Nanobody variants against the ribonuclease P protein

A lysine near the end of a helix marks the site examined here, alongside a short loop and neighbouring helices bearing phenylalanines and glutamates. The target is the protein component of ribonuclease P from Alphaproteobacteria. All structures and binding outcomes are computational predictions, and none comes from an assay.

Target sequence: MKSEQDESGFEELEFFLSKITKRSDYVKASRGRYIKTSSLFLQKVKRNDKKIPRYGVTASKKIGTAVERNRAKRRIRHAIKEVLPKYGKNGYDYVVLATIKTNKVSWKTVLNDLEKAFREIK

Starting nanobody: EVQLQESGGGLVQAGGSLRLSCAASGSTISGYLMGWYRQAPGKQREVVAVINIYGNTNYVDSVKGRFTISRDNAKNTVYLQMNSLKPEDTAVYYCNVRPLRGGRVDEWGKGTLVTVSS

Predicted complex (target, then binder):
Amino acid sequence: MKSEQDESGFEELEFFLSKITKRSDYVKASRGRYIKTSSLFLQKVKRNDKKIPRYGVTASKKIGTAVERNRAKRRIRHAIKEVLPKYGKNGYDYVVLATIKTNKVSWKTVLNDLEKAFREIK
Amino acid sequence: EVQLQESGGGLVQAGGSLRLSCAASGSTISGYLMGWYRQAPGKQREVVAVINIYGNTNYVDSVKGRFTISRDNAKNTVYLQMNSLKPEDTAVYYCNVRPLRGGRVDEWGKGTLVTVSS
């Protein structure tokens, strides 16, 4: 088991992490830029401020039950904690959509797909 | 493997300034999320400032407006400019590099002591 010191990176990620809380802001992101990967979709939209990036997570109804959708969202939230601090741009909102593949692929695949999406999205 | 060496700590009176440096060797830091952390006696290590690959920064609220993190990729070095120092800033300061892929291995410096006297 890793020590409690491994969770110091978790505090660092909380500094970069701010959540999208309003449904209208999710709607704005869905009309922004978009990229598809094998395990997830990424949306990006510019805000009117220069504050730290924000994120949202949603899941396709095609994944299945609420339990399955929540598992997919949890996997994506963990990946976001690694990727958003490194690649997030101030003044932007990012929404990641889980797909039926999100629960079926390895953690490494989810992480690599998210990293690729962040690097490539215009 | 990245080795990190902090420097620039010392004793300073409240209201004073210090500039910390973190020199990296063994690999370039340009593709890494870099940060400064501090640990006061008897307390857990806390994040002070981070800087990402695009130069975007964030700070703990207690240092906003007083501290500035920066990086010089040509010198493979990260800095922390600390102004308007307060006794509560007294701590050992560590720099950190996190690899891009998965955060599997965190690299830490050995730390530099900052003491702020009232």
């Amino acid at each position: 088991m890793k020590s409690e010191q491994d969770e110091s990176g978790f505090e660092e990620l909380e500094f970069f992490l701010s959540k999208i809380t309003k449904r209208s802001d999710y709607v704005k992101a869905s009309r922004g830029r978009y990229i598809k990967t094998s395990s997830l979709f990424l949306q990006k939209v510019k805000r009117n401020d220069k504050k730290i990036p924000r994120y949202g997570v949603t899941a396709s109804k095609k994944i299945g039950t609420a339990v399955e959708r929540n598992r997919a969202k949890r996997r994506i939230r963990h990946a976001i904690k690694e990727v958003l601090p490194k690649y997030g741009k101030n003044g932007y909102d990012y929404v990641v959509l889980a797909t039926i593949k999100t629960n079926k692929v390895s953690w490494k695949t989810v992480l690599n797909d998210l990293e690729k999406a962040f690097r490539e999205i215009k | 493997e990245v080795q990190l060496q902090e420097s620039g700590g010392g004793l300073v009176q409240a209201g004073g300034s210090l500039r910390l440096s973190c020199a990296a060797s063994g690999s370039t830091i340009s593709g890494y999320l870099m940060g400064w952390y501090r640990q006061a006696p008897g307390k857990q290590r806390e994040v002070v400032a981070v800087i990402n690959i695009y130069g975007n920064t964030n700070y703990v609220d207690s240092v906003k407006g007083r501290f500035t993190i920066s990086r010089d990729n040509a010198k493979n070095t990260v800095y922390l400019q600390m102004n308007s120092l307060k006794p509560e800033d007294t701590a050992v300061y560590y720099c950190n590099v996190r690899p891009l892929r998965g955060g599997r291995v965190d690299e830490w410096g050995k730390g530099t002591l900052v003491t702020v006297s009232s």

Numbering is sequential along each chain and follows no antibody scheme. Replacements are always in the nanobody, and each variant is compared with the parent sequence, the best design so far. The starting nanobody has no reliably predicted placement on the target.

The first variant changes Asn52 to Arg and Asn58 to Val, both in CDR2, and computed binding goes down. Neither it nor the parent can be placed reliably, so contacts offer no explanation. Both asparagines stay.

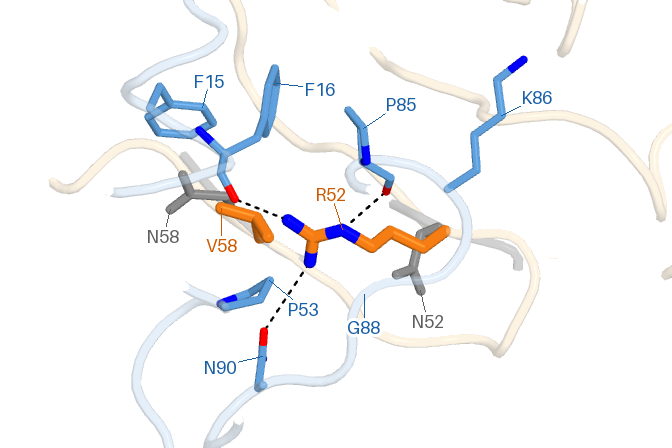
Asn52 to Arg and Asn58 to Val near target Phe15, Phe16 and Lys86, with old side chains gray, new ones orange and target residues blue. Dashes in these pictures mark polar contacts in a single prediction; some don't hold up in repeat predictions, and the text doesn't count them.

Leu33 to Asp in CDR1, with Gly102 to Ile in CDR3, is predicted to be deleterious. The pair adds a charge and stiffens a loop, but the binding mode remains unresolved and the cause unknown. The parent is unchanged.

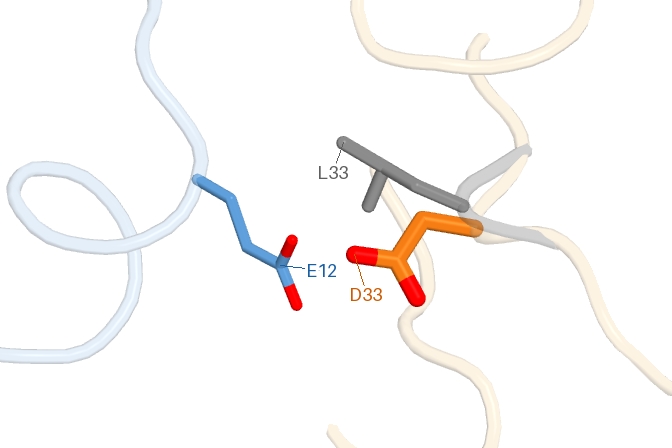
Leu33 to Asp near target Glu12, with the old binder overlaid on the new pose.

Changing Asn52 to Ser and Asn56 to Tyr in CDR2 is predicted to destabilize the complex. Again there is no dependable structure to interpret, and the starting sequence remains the parent.

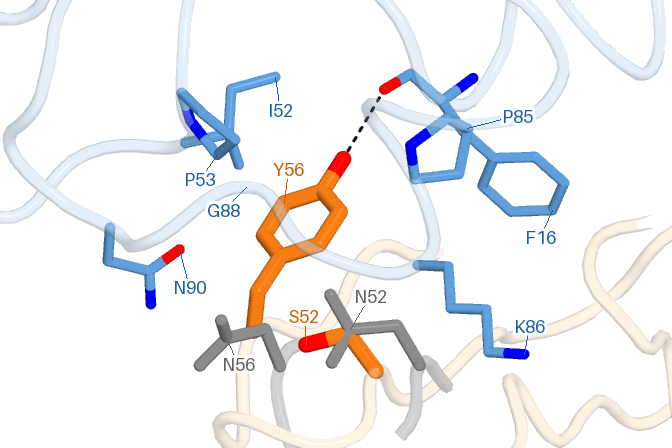
Asn52 to Ser and Asn56 to Tyr near target Phe16, Lys86 and Asn90.

With Asn56 to Ser in CDR2 and Arg98 to Thr in CDR3, computed binding goes up sharply. A defined pose emerges, in which Ser56 rests against target Asn90 and hydrogen bonds to its backbone, while Thr98 lies against target Phe16. Shorter side chains may let the nanobody approach more closely, though neither replacement can be credited alone. This becomes the parent sequence.

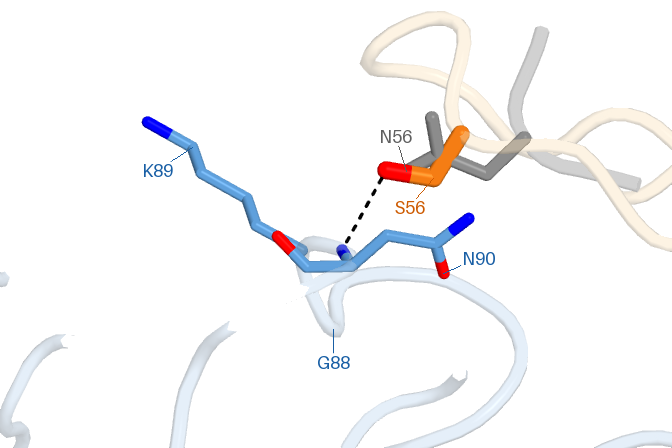
Asn56 to Ser beside target Gly88, Lys89 and Asn90.

Asn52 to Leu together with Asn58 to Leu is predicted to be strongly deleterious. In the parent, Asn52 hydrogen bonds to the target backbone at Pro85, Lys86 and Gly88, and Asn58 to that of Phe15. Leucine is similar in size but cannot make such bonds, which may be why the variant has no settled pose. It is dropped.

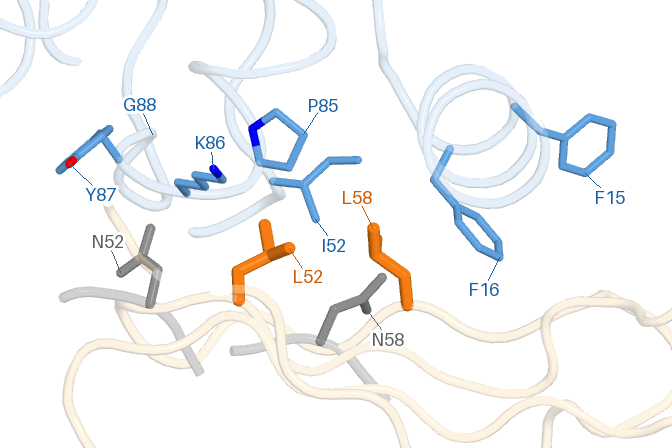
Asn52 to Leu and Asn58 to Leu near target Phe15, Pro85, Lys86 and Gly88.

Computed binding for Leu33 to Asn with Ser56 to Thr goes down. Position 33 trades nonpolar contact with target Phe16 and Pro85 for a hydrogen bond to the Pro85 backbone, and Thr56 adds one to the backbone of target Gly88. The pose shifts, bringing new contacts with target Glu12 but separating nanobody Leu100 from Pro85. The added bonds apparently do not repay the lost packing, and the parent stands.

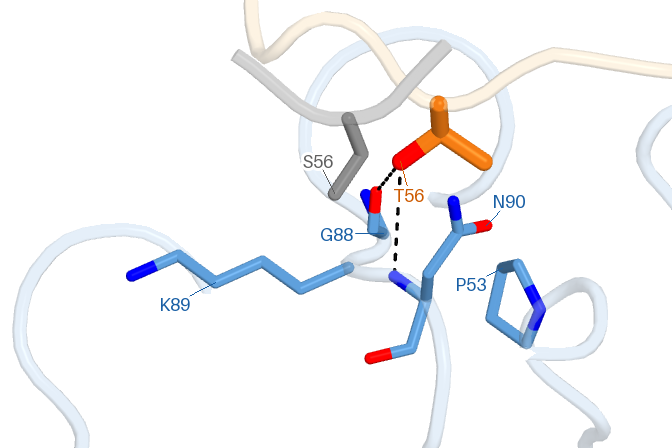
Ser56 to Thr near target Gly88, Lys89 and Asn90.

Ile53 to Trp and Asn58 to Ile, in CDR2, are predicted to destabilize the complex severely. Ile53 had nestled against target Lys86 and Tyr87, bonding backbone to backbone with Lys86, while Asn58 touched target Phe15 and Ile52. The variant cannot be positioned with confidence, perhaps through crowding by tryptophan or loss of the Asn58 amide. Neither replacement is kept.

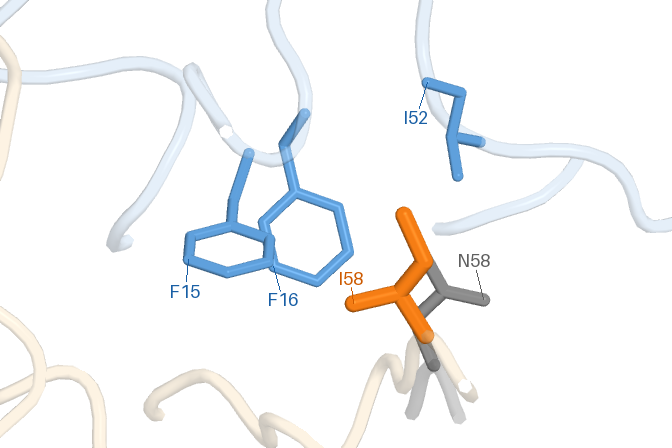
Asn58 to Ile near target Phe15, Phe16 and Ile52.

In CDR3, Pro99 to Ala with Leu100 to Gly is predicted to be beneficial. Pro99 had only grazed target Glu12, while Leu100 lay against target Glu82 and Pro85; both new residues merely brush target Lys86. The gains appear elsewhere, as nanobody Arg101 forms a salt bridge with target Glu115 and framework Tyr37 hydrogen bonds to Glu12. A more flexible loop plausibly lets the arginine reach its partner. Both replacements enter the parent sequence.

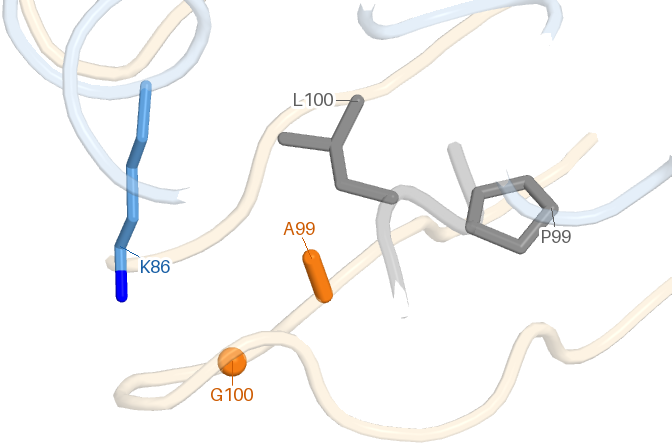
Pro99 to Ala and Leu100 to Gly near target Lys86, with the old binder overlaid on the new pose.

When Tyr54 to Asp in CDR2 is combined with Thr98 to Gln, computed binding goes down steeply. In the parent, Tyr54 leans on target Tyr87 and Lys89, and Thr98 hydrogen bonds to target Glu12. No trustworthy pose remains. Aspartate lacks the ring's broad surface, and glutamine may be too long for its place. The variant is set aside.

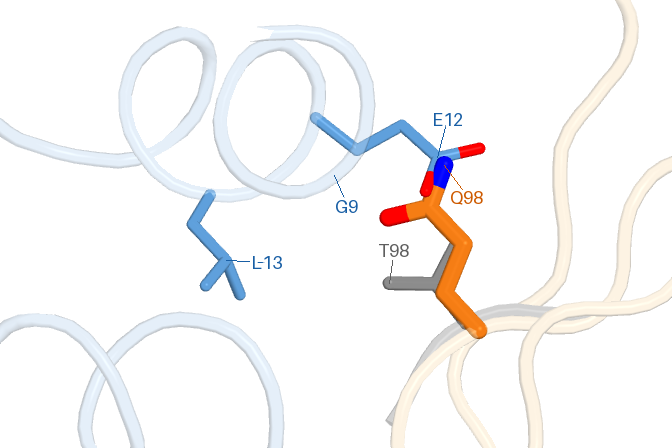
Thr98 to Gln near target Gly9, Glu12 and Leu13, with the variant overlaid on the earlier pose.

Leu33 to Ile with Ile53 to Val is predicted to stabilize the complex. Leu33 had only light contact with target Phe16 and Pro85 in this parent, whereas Ile33 sits firmly against Pro85 and Lys86. Val53 keeps contact with target Lys86 and Tyr87 and makes a backbone hydrogen bond to Lys86, which the current parent lacks. Together they seem to fit the helix end more closely, and both are carried forward.

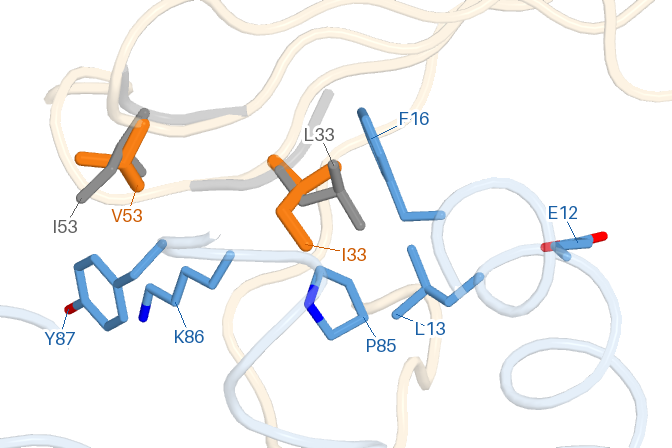
Leu33 to Ile and Ile53 to Val near target Pro85, Lys86 and Tyr87.

Tyr54 to Ile, with Val105 to Pro in CDR3, is predicted to be neutral. Ile54 covers target Tyr87 and Lys89 as tyrosine did and also touches Gly88, suggesting that an aromatic ring is not essential here. Val105 hardly reached target Glu12, and proline makes no lasting contact. The parent is retained.

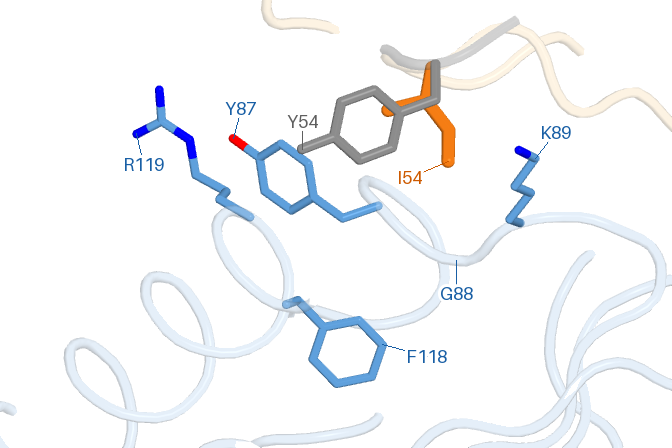
Tyr54 to Ile near target Tyr87, Gly88 and Lys89.

Tyr54 to Arg and Gly102 to Asn are predicted to be strongly deleterious. Arg54 still lies along target Tyr87 and Lys89 and adds hydrogen bonds to the backbone of Phe118 and Arg119, while position 102 keeps its backbone bond to target Glu82. The pose shifts, but the contacts do not explain the loss; positive charge near Lys89 and Arg119 is one possible cost. The pair is dropped.

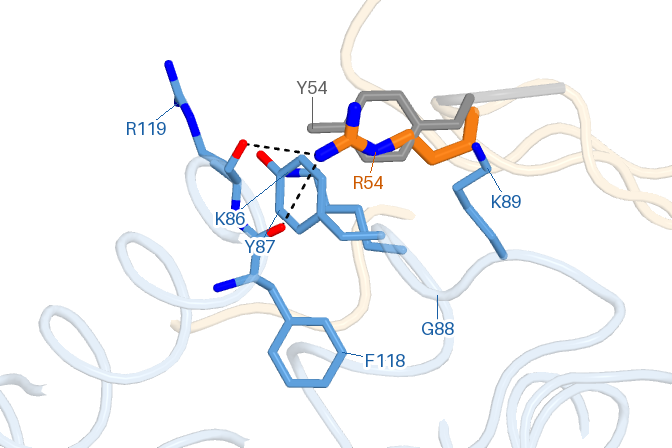
Tyr54 to Arg near target Tyr87, Lys89, Phe118 and Arg119.

For Ile33 to Asp with Ser56 to Val, computed binding goes down markedly, and the pose becomes uncertain. Aspartate puts a charge where isoleucine covered target Pro85 and Lys86, and valine lacks the hydroxyl that serine offered the backbone of target Asn90. Either could be responsible, and neither is adopted.

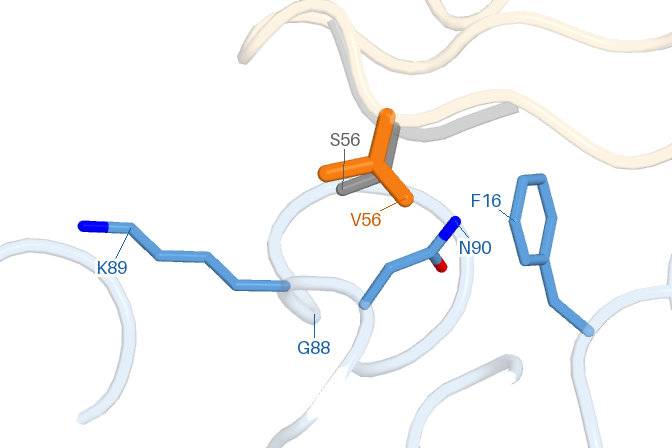
Ser56 to Val near target Gly88, Lys89 and Asn90, with the variant overlaid on the earlier pose.

Asn52 to Arg with Ser56 to Thr is predicted to destabilize the complex greatly. Arg52 bonds to the target backbone at Phe16 and Pro85, but no longer at Lys86 or Gly88, and Thr56 touches target Asn90 without serine's hydrogen bond. Nanobody Asn58 leaves target Phe15 and Ile52 to bond with Asn90, and Tyr54 loses target Lys89. The larger side chains appear to displace CDR2, so the parent stays.

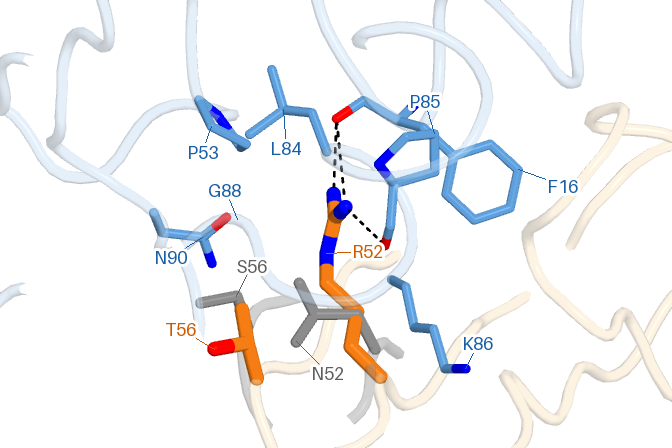
Asn52 to Arg and Ser56 to Thr near target Phe16, Pro85, Lys86 and Asn90.

Val53 to Ser with Ala99 to Thr is predicted to be deleterious. Ser53 keeps the backbone bond to target Lys86 and adds one through its hydroxyl, but gives up valine's packing against Lys86 and Tyr87. Position 99 only skims Lys86 either way, so the lost nonpolar contact is the likelier cause. The variant is not kept.

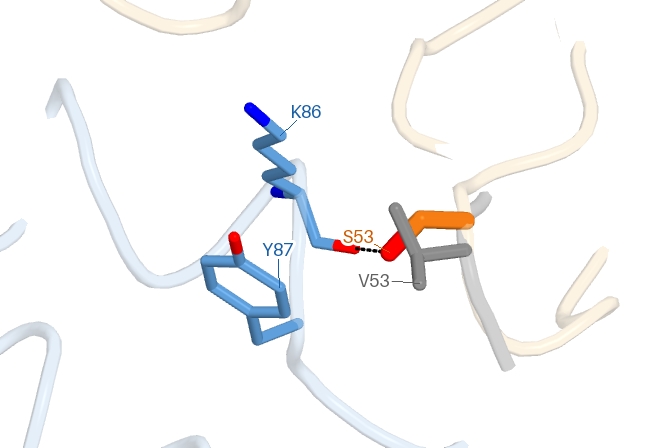
Val53 to Ser beside target Lys86 and Tyr87.

After Asn52 to Thr and Ser56 to Tyr, computed binding goes down sharply, and no pose is well supported. Threonine probably cannot reproduce the amide's bonds to the target backbone from Pro85 to Gly88, and tyrosine may be too bulky beside target Asn90. The parent is unchanged.

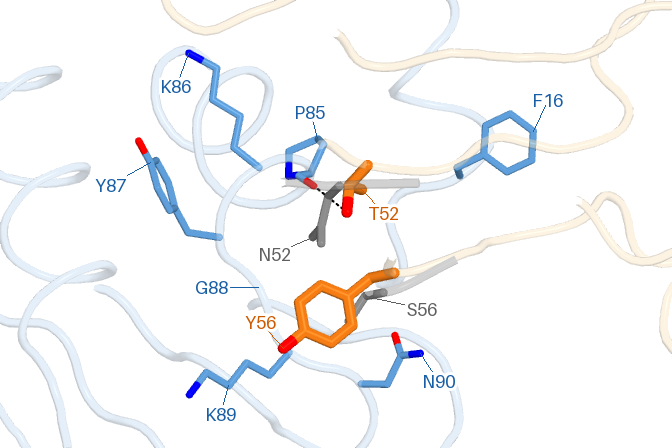
Asn52 to Thr and Ser56 to Tyr near target Pro85, Lys86, Gly88 and Asn90.

Pairing Asn52 to Thr with Asn58 to Leu is predicted to be highly destabilizing. With Ser56 intact, the pose is still lost, which is consistent with the asparagines anchoring CDR2 to the target backbone around Lys86 and at Phe15. This pair is also dropped.

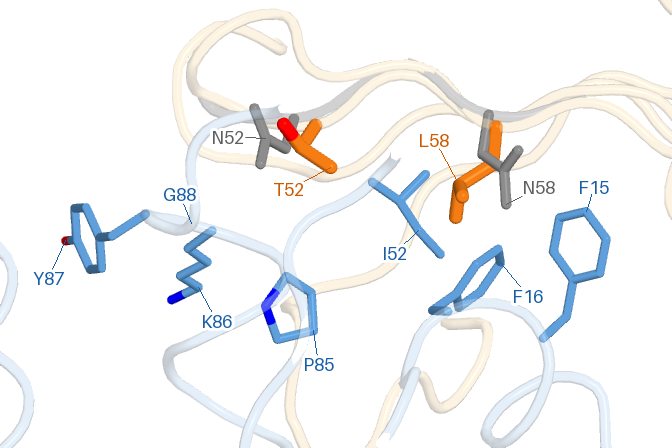
Asn52 to Thr and Asn58 to Leu near target Phe15, Pro85, Lys86 and Gly88.

The best design carries Leu33 to Ile, Ile53 to Val, Asn56 to Ser, Arg98 to Thr, Pro99 to Ala and Leu100 to Gly. Its computed binding is far better than at the start, and its interface is predicted with moderate confidence.

Final nanobody: EVQLQESGGGLVQAGGSLRLSCAASGSTISGYIMGWYRQAPGKQREVVAVINVYGSTNYVDSVKGRFTISRDNAKNTVYLQMNSLKPEDTAVYYCNVTAGRGGRVDEWGKGTLVTVSS

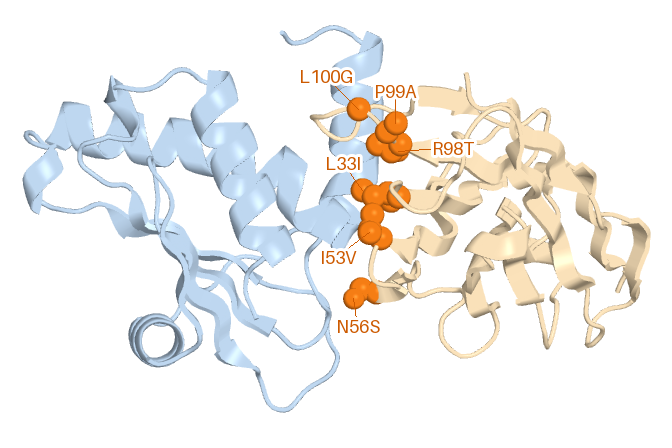
The final complex, with the target pale blue, the nanobody pale orange and side chains that differ from the start as orange spheres.

The predictions favor a binder whose CDR2 hydrogen bonds to the target's exposed backbone: Asn52 at Pro85, Lys86 and Gly88, Ser56 at Asn90, and Asn58 at Phe15. Around these, they favor compact nonpolar side chains, Ile33 and Val53, against target Pro85, Lys86 and Tyr87, and tyrosine or isoleucine at position 54 over Tyr87 and Lys89. Nanobody Val47 and Val50 cover target Phe15, with Val50 also meeting Phe16. In CDR3, small residues at positions 98 to 100 are preferred, with Arg101 reaching target Glu115.

Although replacements were only tried in pairs, the predictions argue against replacing Asn52 or Asn58, enlarging position 56, placing polar side chains at 33 or 53, or putting a charge at 54. Extra hydrogen bonds do not raise computed binding in variants that also give up packing or shift the pose.